# Antibody variants against an OmpA-like protein

The target was an OmpA-like peptidoglycan-associated protein from Streptomyces, possibly a single domain of it. The site covered a face of its strands, with adjoining loops and part of a helix.

Target sequence: MTHELQAEVLFSRDSARLGGSARSRIASIAREIEQRAATRVRVAGFTDDLGSSTHGDVLSKQRADAVRDVLASELRPTAITVESRGFGERHPVASNATEAGRMKNRRVEISFT

Starting antibody Fv: VH: QVQLVQSGAEVKKPGASVKVSCKGSGYTFIYSIMHWVRQAPGQRLEWIGEIRPKTRKTKYNQKFKGRVTLTVDISASTAYMELSSLRSEDTAVYYCARDKGGGELDIWGQGTLVTVSS VL: DVVMTQSPLSLPVTPGEPASISCRSSQSLLFQPNMNALNWYLQKPGQSPQLLIYGASGRASGVPDRFSGSGSGTDFTLKISRVEAEDVGVYYCMQRDELPYTFGQGTKVEIK

This is the structural model for those sequences.
């Protein structure tokens, strides 16, 4: 199961700080994870190709870590492993030539099994 | 220019410890993960562990549990690997490698030969 | 531990010819949809390893386009479209899906 969340929904511009509505969405995903009895959760952060690759690497990791921290605080079973990684601008899902495509690429993905 | 420069070769007796240093330059040290990997003569590469400099959190290959310690000195942009209770099978080249967060070890140090002999 | 198996272990090549190296994992390496936790490295004689391919198919910075990676799940391939003399060395696949991260045995590519 994979949830794809756009960065503009989760974070302020150029930030890894989560808002209240973002935390509620992540908590809802945490309840789904528990309902499905998942044992492994993976969080991946991504950016578009604007700005430096170094900035994108840092920001994507910080964003993934922020989402992981909320998931970990909402999940009570100690057997659930939650891992986070940042991929910067690597692995685009849409064209970076348009703002619509860049918006899709600015995302956090939550996968669980 | 991103570089990782390691300390020089070491010769140790069984039972001793070794501490290998790895100095990073050309990037922001605290935002990357430092990995350690070794290669015994004629053998495949073997992952030892990683450390996140900002939090000092570590993950270890359980094969080395209790014998390996990874640390950092953030002000010196330097990572350290200490391996204790050395055995002859620990003779290897030890590498540090940088990870920008995705598990891609994109920059490697030059390697440090550690020889364990009686 | 996840076992990584490479074939062939030795690959003599003629310059200008293609080369292909296989890597198989004991379990699926899919981290996310369309993203495999599999990297390829080249260790040239007397040198440290260098990253060639990340995520099964992404070329690392500065790697020539004659190198390509493919595969998904458990079966992966590294191809060199036209081998050059500078491509000699030992090629390793590495999984980064589960701890401990593990490497294949290596494939030694050399000029015949």
């Amino acid at each position: 199961m994979t949830h794809e969340l756009q960065a503009e929904v989760l974070f302020s511009r150029d930030s890894a700080r989560l808002g209240g509505s973002a935390r509620s969405r992540i908590a809802s995903i945490a309840r789904e994870i528990e309902q499905r009895a998942a044992t492994r959760v993976r969080v991946a952060g991504f950016t578009d190709d604007l700005g430096s690759s170094t900035h994108g690497d840092v920001l994507s990791k910080q964003r993934a870590d922020a989402v992981r921290d909320v998931l970990a605080s909402e999940l009570r079973p100690t057997a659930i492993t939650v891992e986070s990684r940042g991929f910067g601008e690597r692995h685009p899902v849409a064209s970076n030539a348009t703002e619509a495509g860049r918006m899709k690429n600015r995302r956090v993905e939550i996968s669980f099994t | 220019q991103v570089q990782l420069v390691q300390s020089g070769a070491e010769v140790k007796k069984p039972g001793a410890s070794v501490k290998v240093s790895c100095k990073g330059s050309g990037y922001t040290f605290i935002y990357s993960i430092m990995h350690w990997v070794r290669q015994a003569p004629g053998q495949r590469l073997e992952w030892i562990g990683e450390i996140r400099p900002k939090t000092r959190k570590t993950k270890y290959n359980q094969k080395f549990k209790g014998r390996v310690t990874l640390t950092v000195d953030i002000s010196a942009s330097t990572a350290y690997m200490e391996l204790s209770s050395l055995r002859s099978e620990d003779t290897a080249v030890y590498y540090c490698a940088r990870d920008k967060g995705g598990g891609e070890l994109d920059i490697w140090g030059q390697g440090t030969l550690v020889t364990v002999s009686s | 531990d996840v076992v990584m198996t490479q074939s062939p272990l030795s690959l003599p090549v003629t310059p200008g010819e293609p080369a292909s190296i296989s890597c198989r994992s004991s379990q699926s390496l899919l981290f996310q949809p369309n993203m495999n936790a599999l990297n390829w490295y080249l260790q040239k004689p007397g040198q440290s390893p260098q990253l060639l391919i990340y995520g099964a198919s992404g070329r690392a910075s500065g790697v020539p386009d004659r190198f390509s990676g493919s595969g998904s799940g458990t079966d992966f391939t590294l191809k060199i479209s036209r081998v050059e003399a500078e491509d000699v060395g030992v090629y390793y696949c590495m999984q980064r899906d589960e701890l401990p991260y593990t490497f294949g045995q290596g494939t030694k590519v050399e000029i015949k």

Binder residues carry H: for the heavy chain or L: for the light chain, numbered sequentially along each; unprefixed residues belong to the target. All structures and changes in binding were computed, and none was measured.

Initially, the light chain faced strand residues including R40, R42 and R85 and the loop bearing F87 and H91. The heavy chain met R90 and the helix around D57. Each trial modified the current lead, the best design up to that point.

## 1. P to S at position L:33

Swapping P to S at position L:33 weakened predicted binding. The proline, in CDR-L1, had rested against T2. The variant could not be placed reliably, so its contacts were unknown, and the starting design remained the current lead.

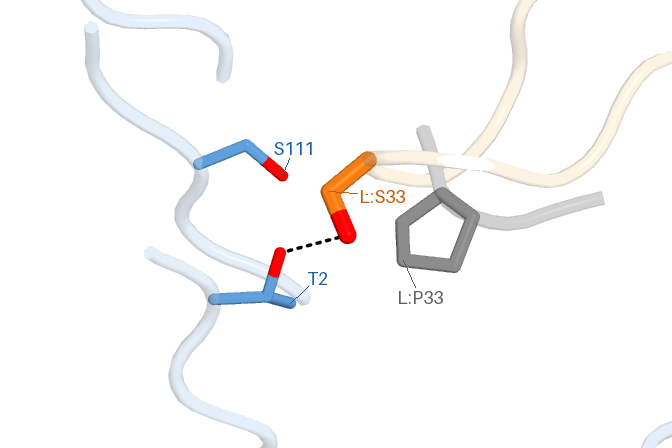
P to S at position L:33, with the old side chain gray, the new one orange, and target T2 and S111 blue. Dashes in these pictures mark polar contacts in a single prediction; the discussion ignores those that don't recur across predictions.

## 2. P to N at position L:33

P to N at position L:33 underperformed in silico, and proline stayed. Again no dependable model emerged. Since both polar replacements lost, proline's ring may have mattered by touching T2 or by stiffening the loop.

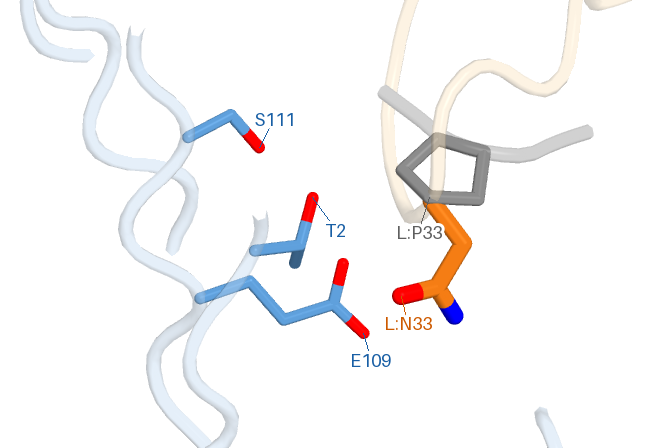
P to N at position L:33, with target T2, E109 and S111.

## 3. F to I at position L:31

The calculation disfavored F to I at position L:31. This CDR-L1 phenylalanine, which was retained, lay against R42, R85 and F87. The variant's placement was uncertain, but branched isoleucine plausibly fitted less well than a flat ring among arginines and another aromatic.

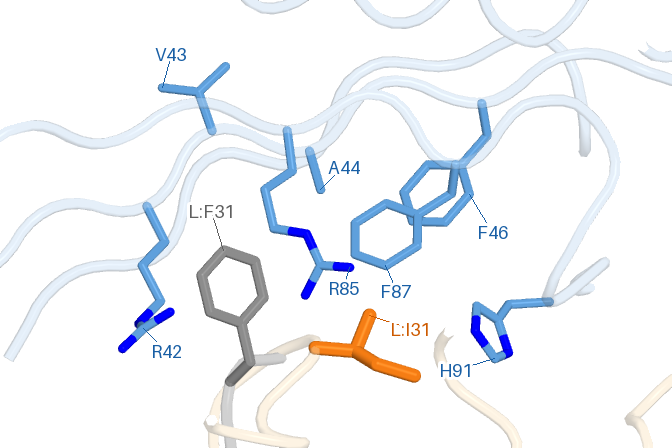
F to I at position L:31, with target residues including R42, R85 and F87.

## 4. G to A at position H:102

G to A at position H:102 was inferior by the score and was dropped. The CDR-H3 glycine had formed a backbone-to-backbone hydrogen bond with G86. Such a close approach may have left little room for a methyl group, although no trustworthy variant structure confirmed this.

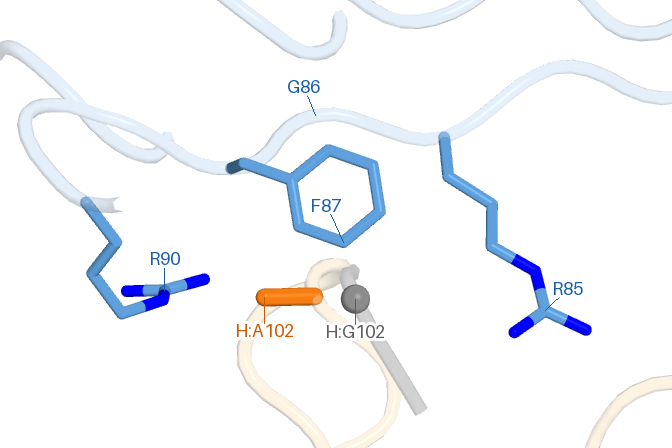
G to A at position H:102, overlaid on the earlier design's pose, with target R85, G86, F87 and R90.

## 5. R to S at position L:96

With R to S at position L:96, predicted binding was far stronger, and the variant became the current lead. The CDR-L3 arginine had touched R85 and F87, bringing its positive charge close to that of R85. Serine gave up the packing but kept the backbone hydrogen bond to R85, while L:F31 gained contact with E83. Relief of repulsion probably outweighed the lost packing.

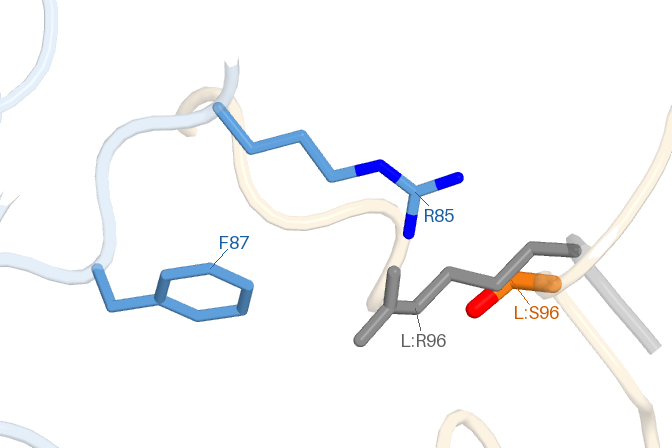
R to S at position L:96, with target R85 and F87.

## 6. K to R at position H:100

K to R at position H:100 was superior by the score and was carried forward. The CDR-H3 lysine had packed against D57 and formed a salt bridge with it. Arginine touched both D57 and R90 but lacked the bridge in this model, and the like charge near R90 persisted. Elsewhere, L:D97 gained a backbone hydrogen bond to R85. The broader packing of arginine's flat guanidinium group may have helped.

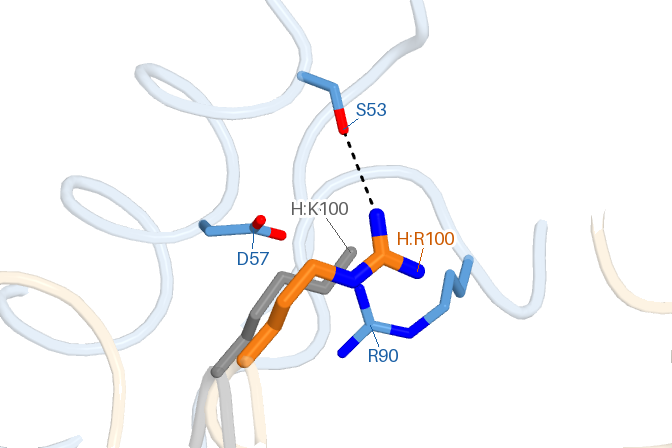
K to R at position H:100, with target S53, D57 and R90.

## 7. F to Y at position L:31

F to Y at position L:31 was predicted to destabilize the complex greatly and was discarded. Phenylalanine had been nestled among R42, E83, R85 and F87. The tyrosine variant had no reliable placement, but its hydroxyl may have been crowded or buried without a partner. Together with isoleucine, it suggested a spot selective for an unsubstituted ring.

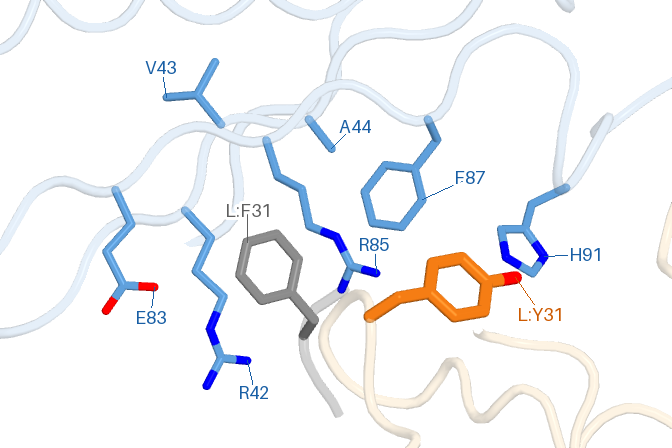
F to Y at position L:31, with target residues including R42, E83, R85 and F87.

## 8. E to R at position H:104

Predicted binding became much weaker with E to R at position H:104, so glutamate stayed. This CDR-H3 residue had formed a salt bridge with R90. Reversing its charge presumably turned attraction into repulsion, though the new contacts could not be established.

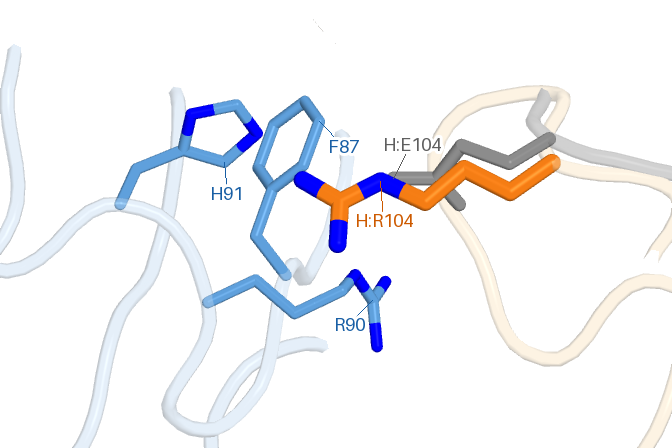
E to R at position H:104, overlaid on the earlier design's pose, with target F87, R90 and H91.

## 9. M to V at position L:35 and G to Y at position L:58

Together, M to V at position L:35 and G to Y at position L:58 outperformed the current lead in silico, and both were kept. In CDR-L1, valine preserved methionine's contacts with F46, F87 and H91. In CDR-L2, tyrosine reached H91, where glycine had made no lasting contact. L:Q32 also gained contact with E109, and L:D97 a backbone hydrogen bond to R40.

A less flexible hydrophobic side chain or an added aromatic surface could have helped, but neither swap was tested alone.

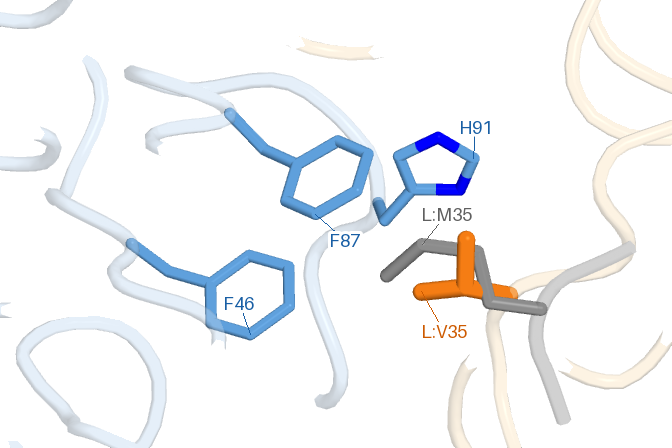
M to V at position L:35, with target F46, F87 and H91.

## 10. Q to S at position L:32

The calculation favored Q to S at position L:32, which joined the current lead. This CDR-L1 glutamine had touched A44 and E109 and hydrogen-bonded to S111 and the R42 backbone. Serine instead lay against E109 and hydrogen-bonded to it, suggesting that a short hydroxyl donor suited that carboxylate.

Wider shifts may also have contributed. H:E104 exchanged packing against R90 for packing against F87 and a hydrogen bond to H91, and L:P33 reached E4. Backbone hydrogen bonds from L:L30 to R42 and from L:D97 to R40 disappeared.

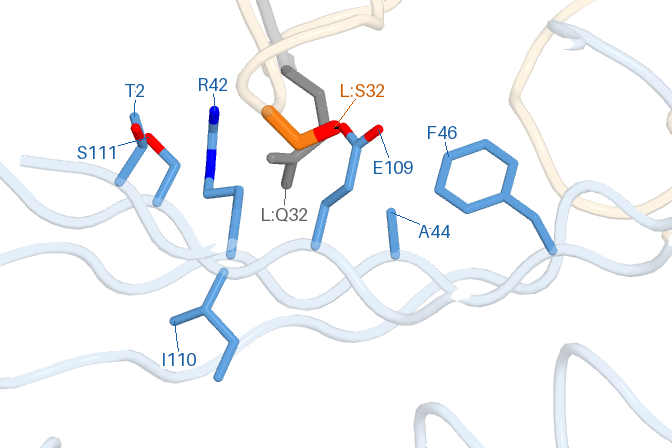
Q to S at position L:32, with target residues including R42, A44, E109 and S111.

## 11. S to N at position L:32

S to N at position L:32 was inferior by the score, and serine remained. Asparagine lost E109 and hydrogen-bonded to S111, as glutamine had. L:F31 gained a backbone hydrogen bond to S111 but left A44, while H:E104 lost contact with F87 and L:P33 with E4. Both amides thus trailed serine, consistent with E109 being the more valuable hydrogen-bond partner.

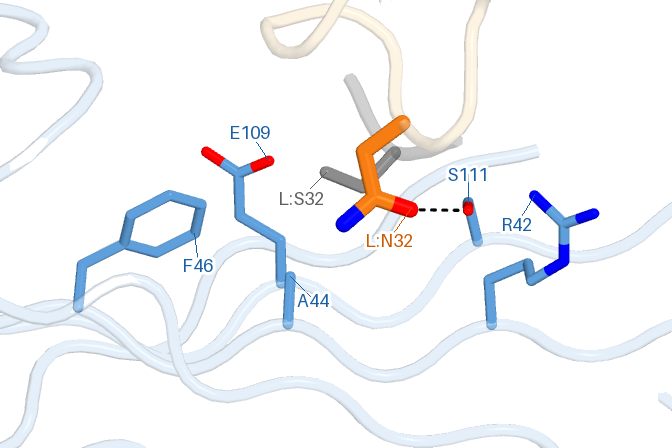
S to N at position L:32, with target residues including A44, E109 and S111.

## 12. E to D at position L:98

E to D at position L:98 left predicted binding about the same and was not adopted. The CDR-L3 glutamate had formed a salt bridge with R40, which the shorter aspartate merely touched. L:Y101 gained a hydrogen bond to R85, whereas L:D97 lost its backbone bond there and H:E104 left F87. These changes may have balanced, or the bridge may have contributed little.

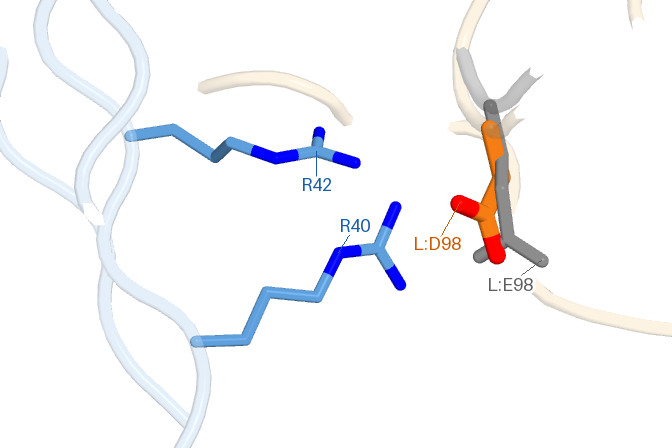
E to D at position L:98, with target R40 and R42.

## 13. N to H at position L:34

By the score, N to H at position L:34 was roughly level with the current lead, which stood. Both CDR-L1 residues touched V93 and E109, with side-chain and backbone hydrogen bonds to E109. Histidine lacked asparagine's hydrogen bond to E4, and L:P33 also lost E4, suggesting that this partner was secondary.

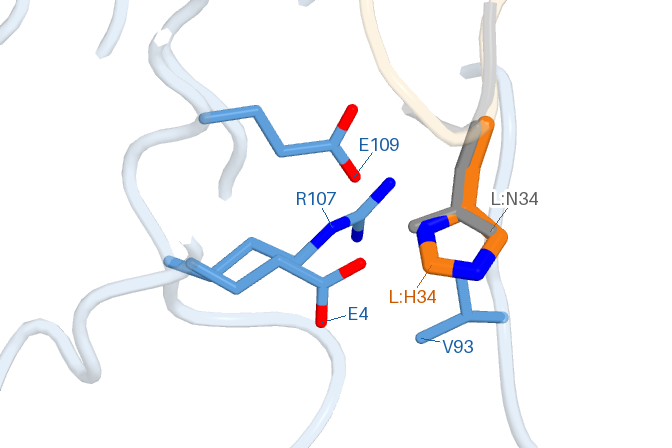
N to H at position L:34, with target E4, V93, R107 and E109.

## 14. D to V at position L:97

The calculation was essentially indifferent to D to V at position L:97, and aspartate stayed. Valine kept this CDR-L3 position's backbone hydrogen bond to R85 but lost both the salt bridge and the backbone bond to R42. Neighbors may have compensated: R42 gained a salt bridge with L:E98 and a backbone hydrogen bond with L:L30. H:E104 also regained packing against R90.

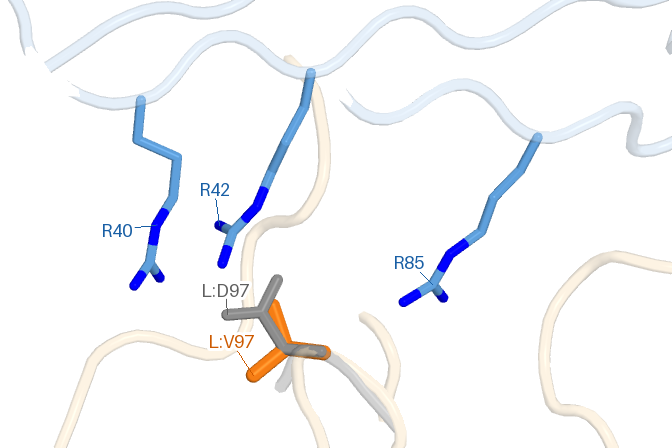
D to V at position L:97, with target R40, R42 and R85.

## The final design and the target's preferences

The best design was that of trial 10. It differed from the start by carrying H:R100, L:S32, L:V35, L:Y58 and L:S96. Its predicted binding was far stronger than the start's, and its interface was modelled with confidence.

Final sequence: VH: QVQLVQSGAEVKKPGASVKVSCKGSGYTFIYSIMHWVRQAPGQRLEWIGEIRPKTRKTKYNQKFKGRVTLTVDISASTAYMELSSLRSEDTAVYYCARDRGGGELDIWGQGTLVTVSS VL: DVVMTQSPLSLPVTPGEPASISCRSSQSLLFSPNVNALNWYLQKPGQSPQLLIYGASYRASGVPDRFSGSGSGTDFTLKISRVEAEDVGVYYCMQSDELPYTFGQGTKVEIK

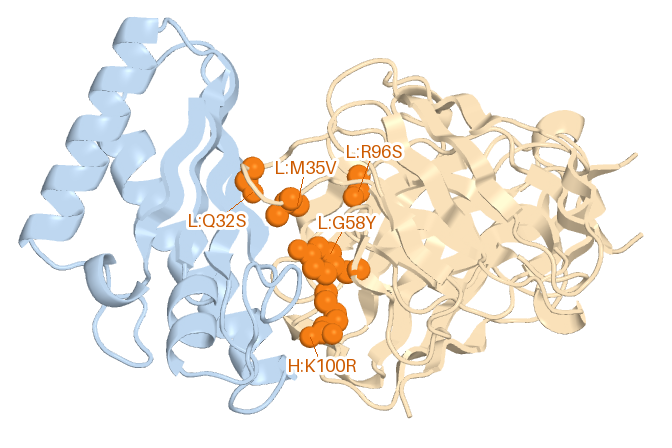
The final complex, with the target pale blue, the binder pale orange, and side chains that differ from the start as orange spheres.

In CDR-L1, the predictions favored phenylalanine at L:31 against R42, R85 and F87, a small hydroxyl at L:32 for E109, and proline at L:33. Compact hydrophobic L:V35 and aromatic L:Y58, both touching H91, were favored as a pair. In CDR-L3, small neutral serine suited L:96 beside R85.

In CDR-H3, the predictions favored glycine at H:102, an acid at H:104 facing R90, and arginine at H:100, which did form a salt bridge with D57 in the final model. Positions L:34, L:97 and L:98 each tolerated the one alternative tried.

The calculation argued most strongly against arginine at L:96 or H:104, beside the target's own arginines, and against tyrosine at L:31. It also disfavored isoleucine at L:31, amides at L:32, small polar residues at L:33, and even an added methyl group at H:102.